Side-chain substitutions in a minibinder against an antibiotic biosynthesis monooxygenase

The surface this binder covers is largely helical, rich in methionine, leucine and alanine, and bordered by polar and charged side chains. It belongs to an antibiotic biosynthesis monooxygenase from Alphaproteobacteria. All structures and binding outcomes here are computational predictions, and none has been measured.

Target sequence: MIIVTGTARFGEGEIERLRTALAENVAATWAEAGCSHYAYAVDISDPNLLHVTEWWEDQAAMKAHMETPHMAKLMATLGEARIEGLSIKAYDAEFRGNVLGSD

Starting minibinder, 69 residues: SESDVDWEELFLANLVFYAMKARAAAGGDDEIPFESLDEAIEFVREVKREMPGASPQEFLEAAKRRARQ

Folding the sequences together gives this model.
């Protein structure tokens, strides 16, 4: 499987302004084939730094995700946002079991 | 086969492509600067060569300038 992780830095107040659009995109992405995790989280120490975490079955699922109507809508919305930086990485990963808790 | 997809390039291309489509649809005077996602990909490659380390905002501004020409 593929793990995507990273950060998006926004201008002051932008994450709060975009909260609903981001949440709607998360909800729609969970319905996609090949998505087993999709989350945005605001950094606890920096209200303008958004952490991104995604789990995909394979690269085909990731490419299909980029082609969805909800991603097109999010991209249109982000085109009017102050995005100051992106640092997103993808890794091939093998599930090693639960360390604590359960699925 | 295509395991080496440039995901930054693909993300930025989708960003500029759909952002500019939405601006045109909102009744602005700007023309849509890309006829396809492939054209937006080539645009992103060009900007990366000319402005190494460009931010997403700089890609969007470059796309807006293209739309006005």
């Amino acid at each position: 499987m593929i793990i995507v992780t990273g950060t998006a830095r926004f201008g002051e107040g932008e994450i709060e302004r975009l909260r609903t659009a981001l949440a709607e995109n998360v909800a729609a992405t969970w319905a996609e084939a090949g998505c087993s995790h999709y989350a945005y989280a605001v950094d606890i120490s920096d209200p303008n730094l958004l952490h991104v975490t995604e789990w995909w079955e394979d690269q085909a699922a990731m490419k299909a995700h980029m082609e969805t109507p909800h991603m097109a809508k999010l991209m249109a919305t982000l085109g009017e946002a102050r995005i100051e930086g992106l640092s997103i990485k993808a890794y091939d990963a093998e599930f090693r079991g639960n360390v604590l808790g359960s699925d | 086969s295509e395991s080496d997809v440039d995901w930054e390039e693909l993300f930025l291309a989708n960003l500029v492509f759909y952002a500019m489509k939405a601006r045109a649809a909102a009744g602005g005077d700007d023309e849509i600067p890309f006829e396809s996602l492939d054209e937006a990909i080539e645009f992103v490659r060009e900007v990366k060569r000319e402005m190494p380390g460009a931010s997403p905002q700089e890609f969007l501004e470059a796309a807006k300038r293209r739309a006005r020409q």

Along the binder's first helix, W7, L10, F11, N14, L15, Y18 and A22 lie against the target, and R23 forms a salt bridge. The third helix adds P56 and L60. Each round makes substitutions in the template, the best binder so far, and is judged against it.

Round 1 makes E2D+V5I in the binder's N-terminal loop, where both original residues only graze target Q59. The variant ranks better and becomes the template. Aspartate keeps the charge on a shorter side chain and isoleucine adds a carbon, but both still only graze Q59, so the contacts do not explain the gain.

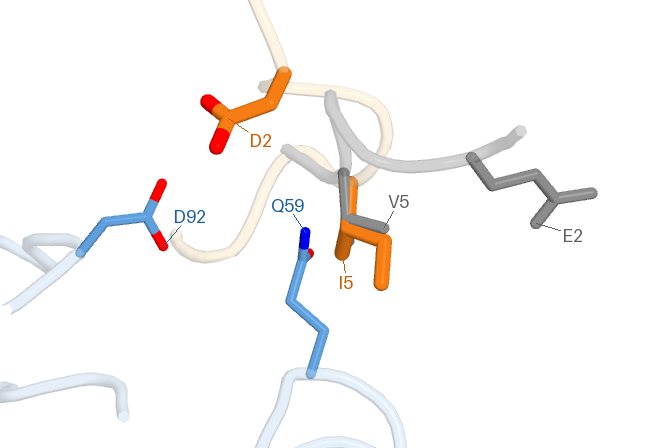
E2D+V5I near target Q59 and D92, with the old binder overlaid on the new pose, old side chains gray, new ones orange and target residues blue. Only one of the repeated predictions is pictured each time, with dashes for its possible hydrogen bonds; the text counts only contacts that most of the models share.

Round 2 makes F11W+P56V. In the first helix F11 rests against target M75 and L86, and in the third P56 meets target I83 and L86. Predicted affinity increases, and both substitutions enter the template. W11 keeps the old partners and also reaches target M66 and L78, while V56 keeps those of proline. Binder N14 now touches target M75, and binder Q57 hydrogen bonds to the backbone of target A81. The larger indole plausibly fills the hydrophobic patch more completely, though its effect cannot be separated from the valine's.

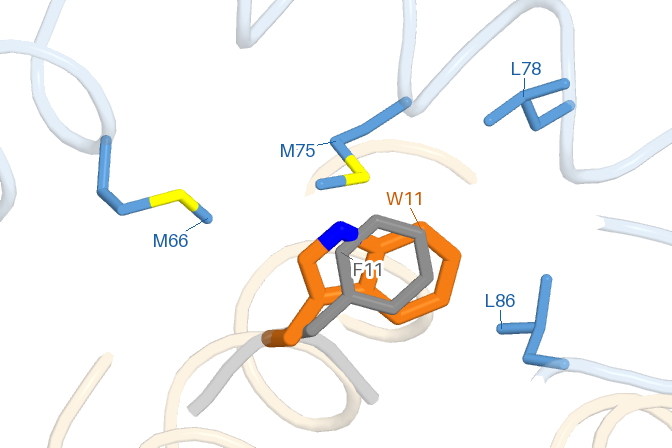
F11W among target M66, M75, L78 and L86.

Round 3 tries Y18E+A19S in the first helix. Y18 lies on target A72 and M75, and A19 brushes target M75, A76 and G79. Computed binding goes down, so the template stays. E18 keeps the same neighbors, S19 hydrogen bonds to the target M75 backbone, and binder I5 settles against target Q59. However, binder W7 loses its hydrogen bond to Q59 and its contact with target K63. A carboxylate is probably a poor replacement for a ring on this nonpolar surface.

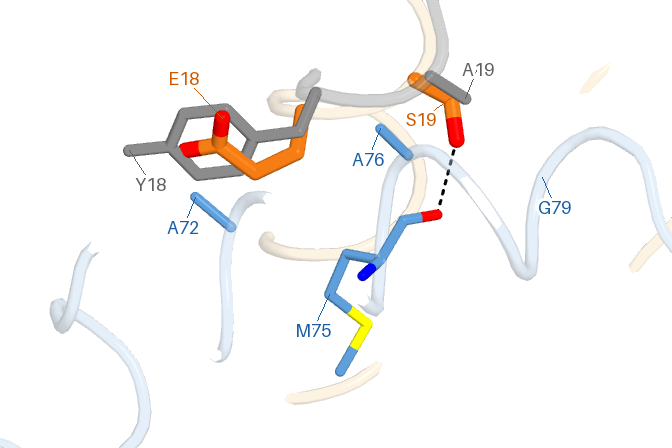
Y18E+A19S beside target A72, M75, A76 and G79.

Round 4, V16L+Y18E, pairs the same change over target A72 and M75 with one at first-helix V16, which has no lasting target contact. The design ranks worse. L16 remains uninvolved and E18 keeps its neighbors, but binder W7 loses its hydrogen bond, N14 its contact with target M75, and R23 its salt bridge to target E80. Glutamate, shared with the previous round, is the likelier cause.

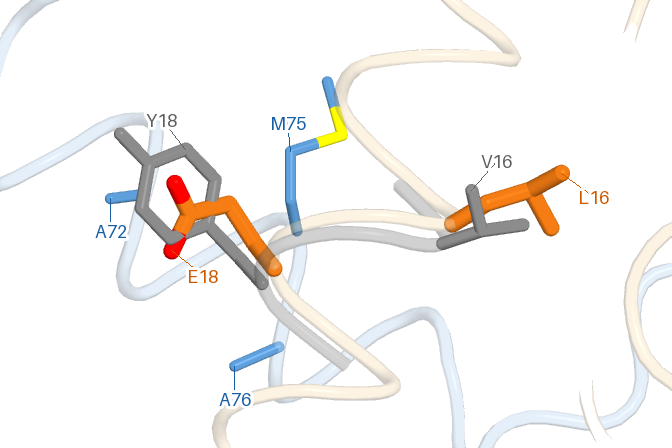
V16L+Y18E with target A72, M75 and A76.

Round 5 makes W11Y+L15A on successive turns of the first helix. W11 touches target M66, M75, L78 and L86, and L15 shares M75 and L78. Predicted affinity decreases sharply, and the binder can no longer be placed reliably. Shrinking both side chains probably leaves the hydrophobic center underfilled.

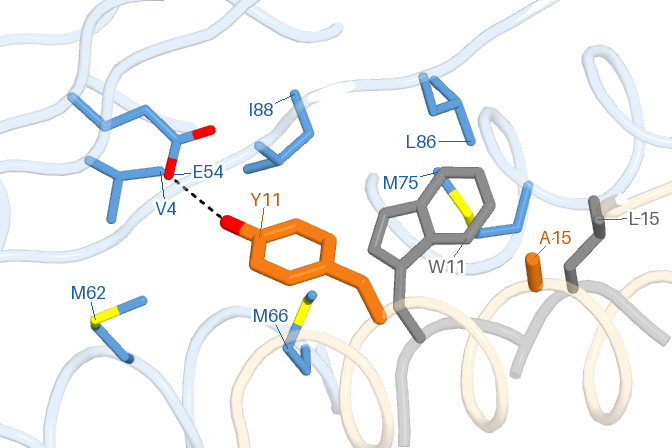
W11Y+L15A with target V4, E54, M62, M66, M75, L86 and I88.

Round 6 tests N14H+Q57R. N14 sits against target M66 and M75, while Q57, in the third helix, bonds to the target A81 backbone. Computed binding is essentially unchanged, and the template is kept. H14 retains both methionines and adds a hydrogen bond to the M66 backbone, whereas R57 finds no stable partner. A gain may offset a loss, or both changes may matter little.

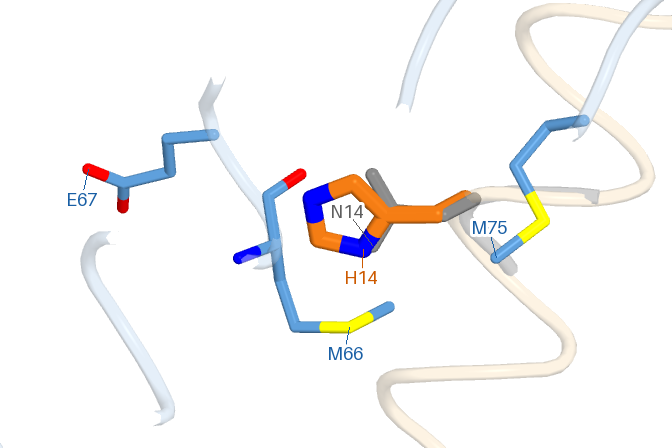
N14H beside target M66, E67 and M75.

In round 7, L15A+R23K changes the leucine on target M75 and L78 and the arginine paired with target E80. The variant ranks far worse, with no dependable binding geometry. Lysine preserves the positive charge while alanine removes most of a hydrophobic side chain, which makes L15A the stronger suspect.

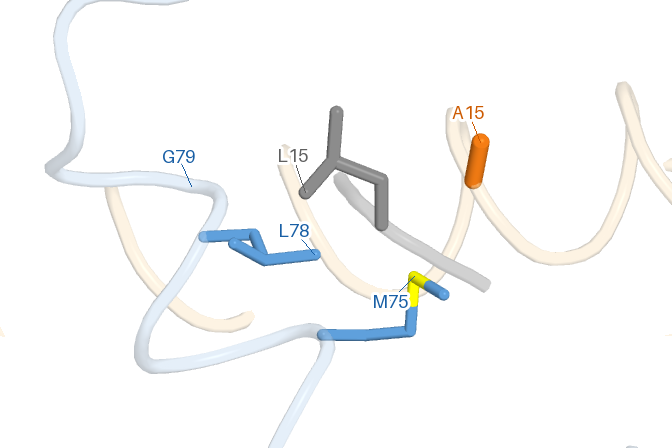
L15A beside target M75, L78 and G79.

Round 8 makes F17D+Y18E. First-helix F17 has no regular partner on the target, and Y18 covers target A72 and M75. Computed binding goes down steeply. E18 keeps those contacts, but binder W7 trades target K63 for A90, and the hydrogen bonds from binder W7 and Q57 disappear. Adjacent acids in place of two rings may unsettle the binder's own fold as well as mismatch the surface.

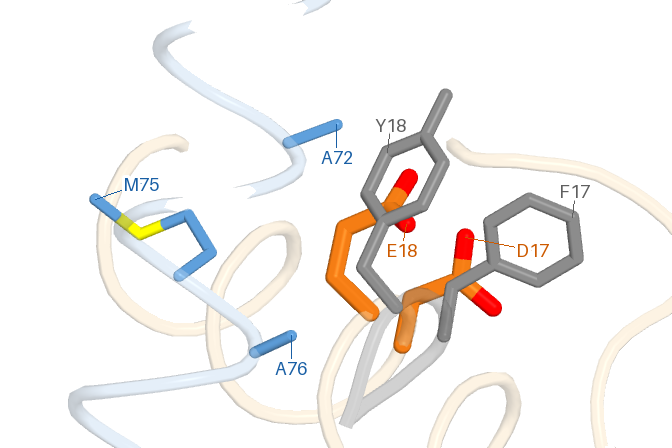
F17D+Y18E with target A72, M75 and A76.

Round 9 introduces I5T+N14F. Loop residue I5 skims target Q59 and K63, and N14 meets target M66 and M75. There is a large decrease in predicted affinity. The binder adopts a different pose, in which the T5 backbone hydrogen bonds to target Q59 and F14 touches target M66, M71 and M75. Methionines generally suit aromatic rings, but this one may not fit the original arrangement.

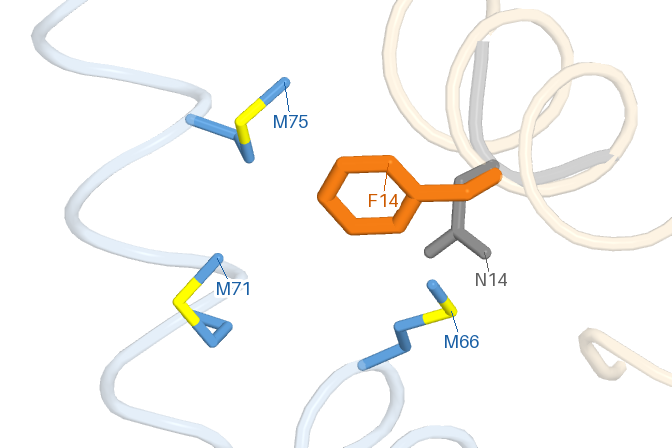
N14F with target M66, M71 and M75, the old binder overlaid on the new pose.

Round 10 makes W11I+L60Y. W11 spans target M66, M75, L78 and L86, and third-helix L60 lies over target G79. The design ranks far worse and its placement becomes uncertain. Isoleucine probably lacks the indole's reach, and tyrosine may be too bulky where the binder approaches the glycine.

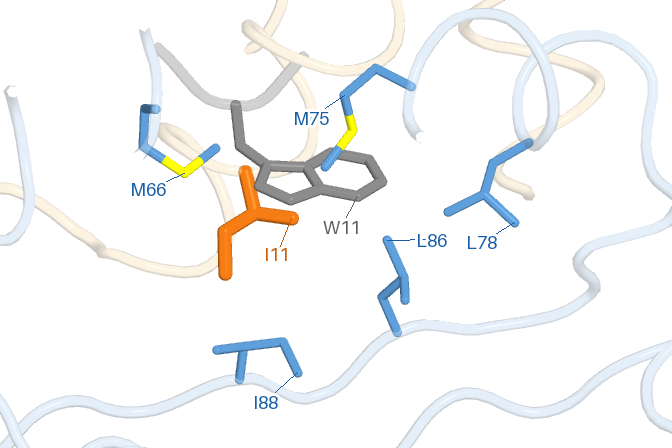
W11I among target M66, M75, L78, L86 and I88.

Round 11 applies N14R+Y18E to two residues flanking target M75, with N14 also on target M66 and Y18 on target A72. Predicted affinity decreases greatly. R14 touches M66 and bonds to its backbone but leaves M75, while E18 keeps its neighbors. Binder A22 closes on target A76, and binder W7 loses its hydrogen bond. Placing two charges around a methionine likely costs more in desolvation than the new bond repays.

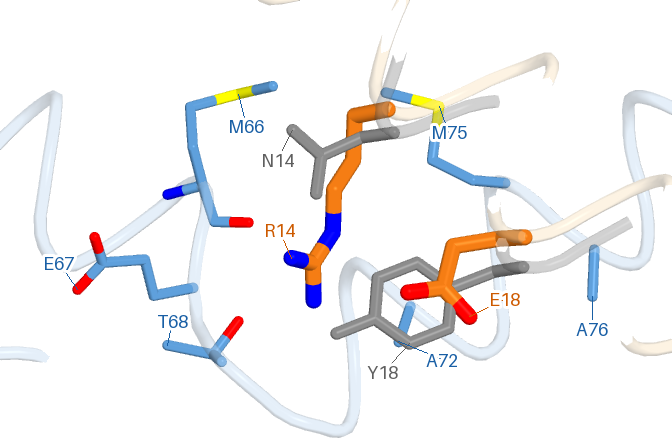
N14R+Y18E with target M66, E67, T68, A72, M75 and A76.

Round 12 tries W7I+L60Y. W7 lies across target Q59, M62 and K63 and hydrogen bonds to Q59, while L60 covers target G79. Computed binding goes far down, and no trustworthy complex emerges. Isoleucine offers neither a broad ring nor a side-chain donor, a plausible cause, although L60Y may also be responsible.

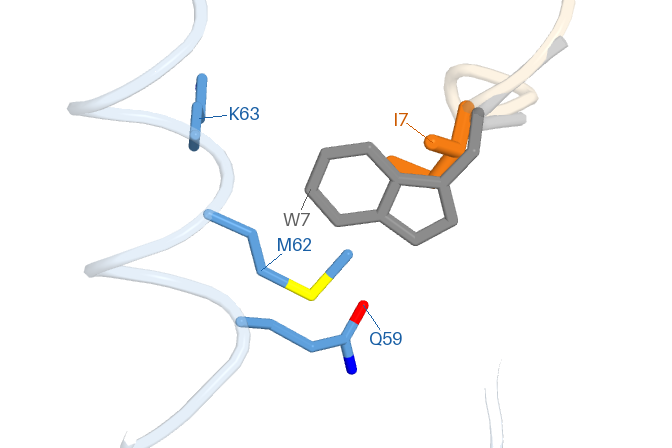
W7I with target Q59, M62 and K63, the variant overlaid on the earlier design's pose.

Round 13 makes W11I+A22I, changing the tryptophan amid the target's methionines and leucines and an alanine that now only brushes target A76. The variant ranks far worse, without a well-defined position on the target. A second large loss with W11I, under a different partner, suggests that the indole matters, though crowding by I22 remains possible.

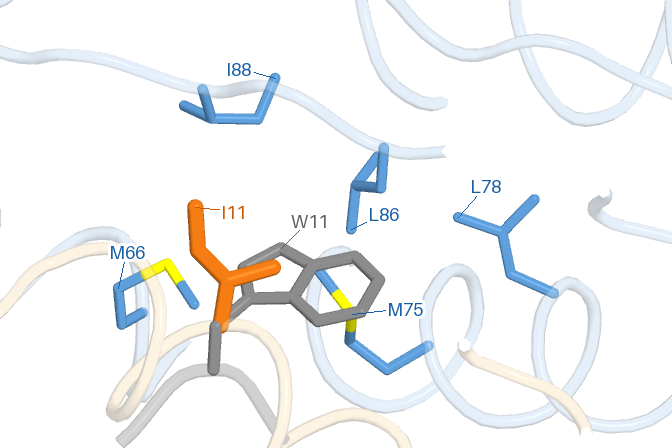
W11I with target M66, M75, L78, L86 and I88.

Round 14, L15A+R23F, returns to the leucine on target M75 and L78 and the arginine opposite target E80. Predicted affinity decreases steeply, and the pose is unresolved. Phenylalanine cannot form the salt bridge, but L15A has now accompanied three large losses, which points to a need for hydrophobic bulk there.

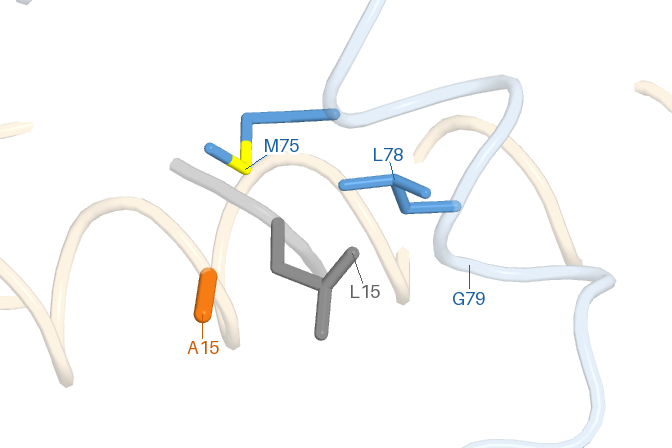
L15A with target M75, L78 and G79.

Round 15 tests N14T+L60A, where N14 contacts target M66 and M75 and L60 contacts target G79. Computed binding goes down by a wide margin, leaving no reliable contacts to inspect. Alanine may fall short of the glycine, and beta-branched threonine may fit poorly between the methionines.

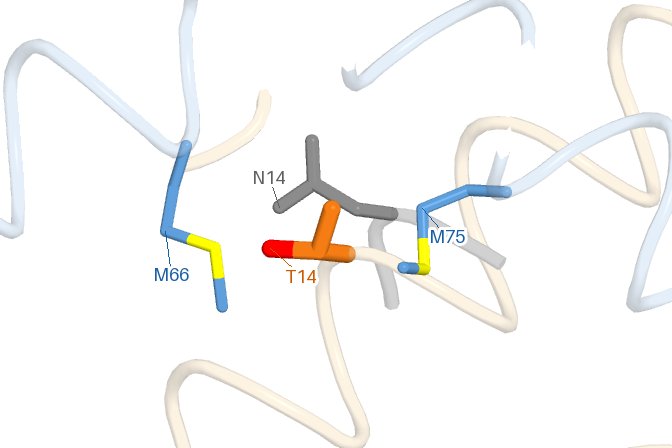
N14T beside target M66 and M75.

Round 16 makes I5V+A19T. Both old residues make only light contact, I5 with target Q59 and K63, and A19 with target M75, A76 and G79. The design ranks worse. V5 grazes Q59, T19 bonds to the M75 backbone, and both T19 and binder L15 press on G79. Meanwhile binder W7 gains target A90 but loses K63 and its hydrogen bond. As with serine, a hydroxyl at position 19 may nudge the helix at W7's expense.

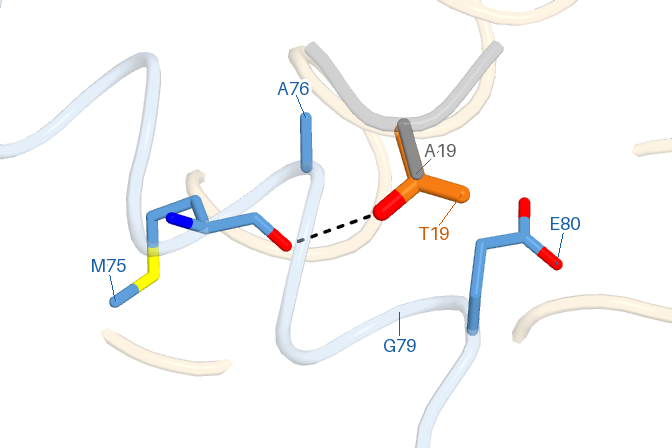
A19T beside target M75, A76, G79 and E80.

In round 17, W7H+R23L alters both ends of the first helix, where W7 meets target Q59, M62 and K63 and R23 pairs with target E80. Predicted affinity decreases sharply, and the binder's position is in doubt. Histidine covers less surface and leucine carries no charge, so both ends may lose their hold.

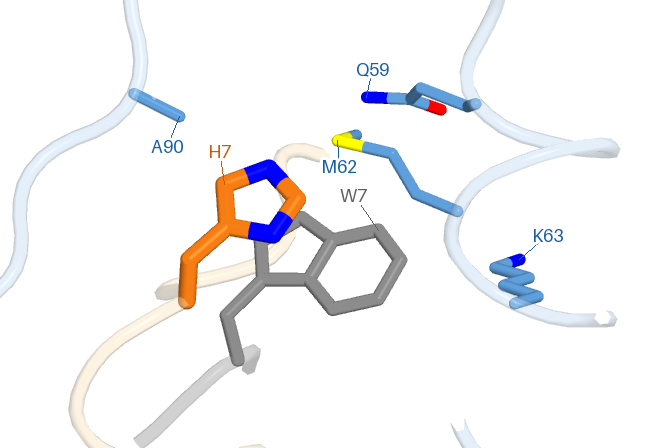
W7H with target Q59, M62, K63 and A90.

Round 18 introduces D2F+N14D. In the template, D2 forms a salt bridge with target K63, and N14 touches target M66 and M75. The variant ranks far worse. F2 rests on target Q59 with the salt bridge gone, and D14 stays against the methionines. Binder W7 exchanges target K63 for A90 and loses its hydrogen bond, binder A22 gains target A76, and binder L60 leaves target G79. Removing a paired charge and adding one beside nonpolar groups could each contribute.

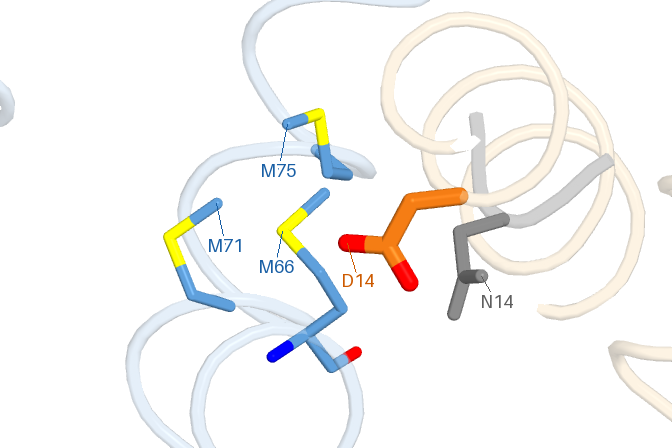
N14D beside target M66, M71 and M75.

Round 19 makes W7M+Y18F, replacing the indole on target Q59, M62 and K63 and the phenol on target A72 and M75. Computed binding goes down greatly. M7 retains only target M62, whereas F18 keeps both partners, and binder Q57 gains a hydrogen bond to the target I83 backbone. The lost contacts implicate W7M, though a role for the tyrosine hydroxyl is not excluded.

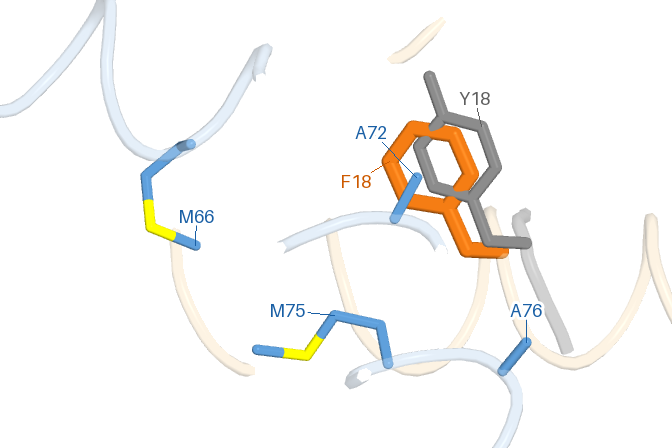
Y18F with target M66, A72, M75 and A76.

The best design is the template from round 2, carrying E2D+V5I+F11W+P56V. It ranks far better than the start, and its interface is predicted with confidence.

Final sequence: SDSDIDWEELWLANLVFYAMKARAAAGGDDEIPFESLDEAIEFVREVKREMPGASVQEFLEAAKRRARQ

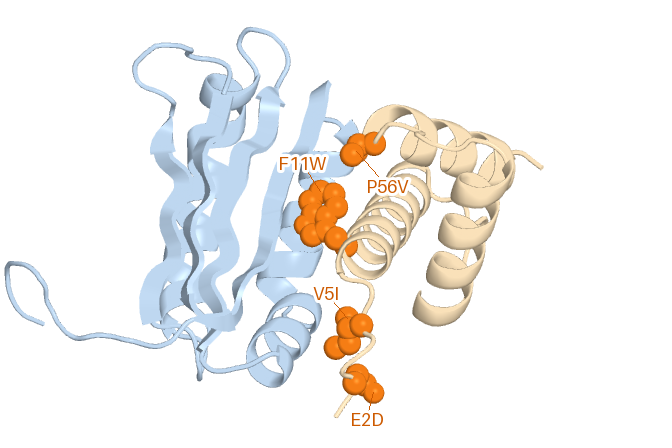
The whole final complex, with the target pale blue, the binder pale orange and side chains that differ from the start as orange spheres.

The predictions favor a binder that covers the target's methionine-rich center with large, uncharged side chains, although paired substitutions make each assignment an inference. Binder position 11 suits tryptophan, reaching target M66, M75, L78 and L86, supported by leucine at 15 and tyrosine at 18. Position 14 suits asparagine and appears to tolerate histidine. In the third helix, V56 and L60 extend the nonpolar cover to target I83, L86 and G79, while Q57 adds a possibly dispensable hydrogen bond to the target backbone.

At the rim, the predictions favor binder W7 across target Q59, M62 and K63, with complementary charges from binder D2 to target K63 and binder R23 to target E80. They disfavor designs that shrink binder positions 7, 11 or 15, put a charge at 14 or 18, place phenylalanine or threonine at 14, or exchange L60 for tyrosine or alanine. Alanine is also preferred to serine or threonine at 19, where a new hydrogen bond comes with lost contacts farther along the helix.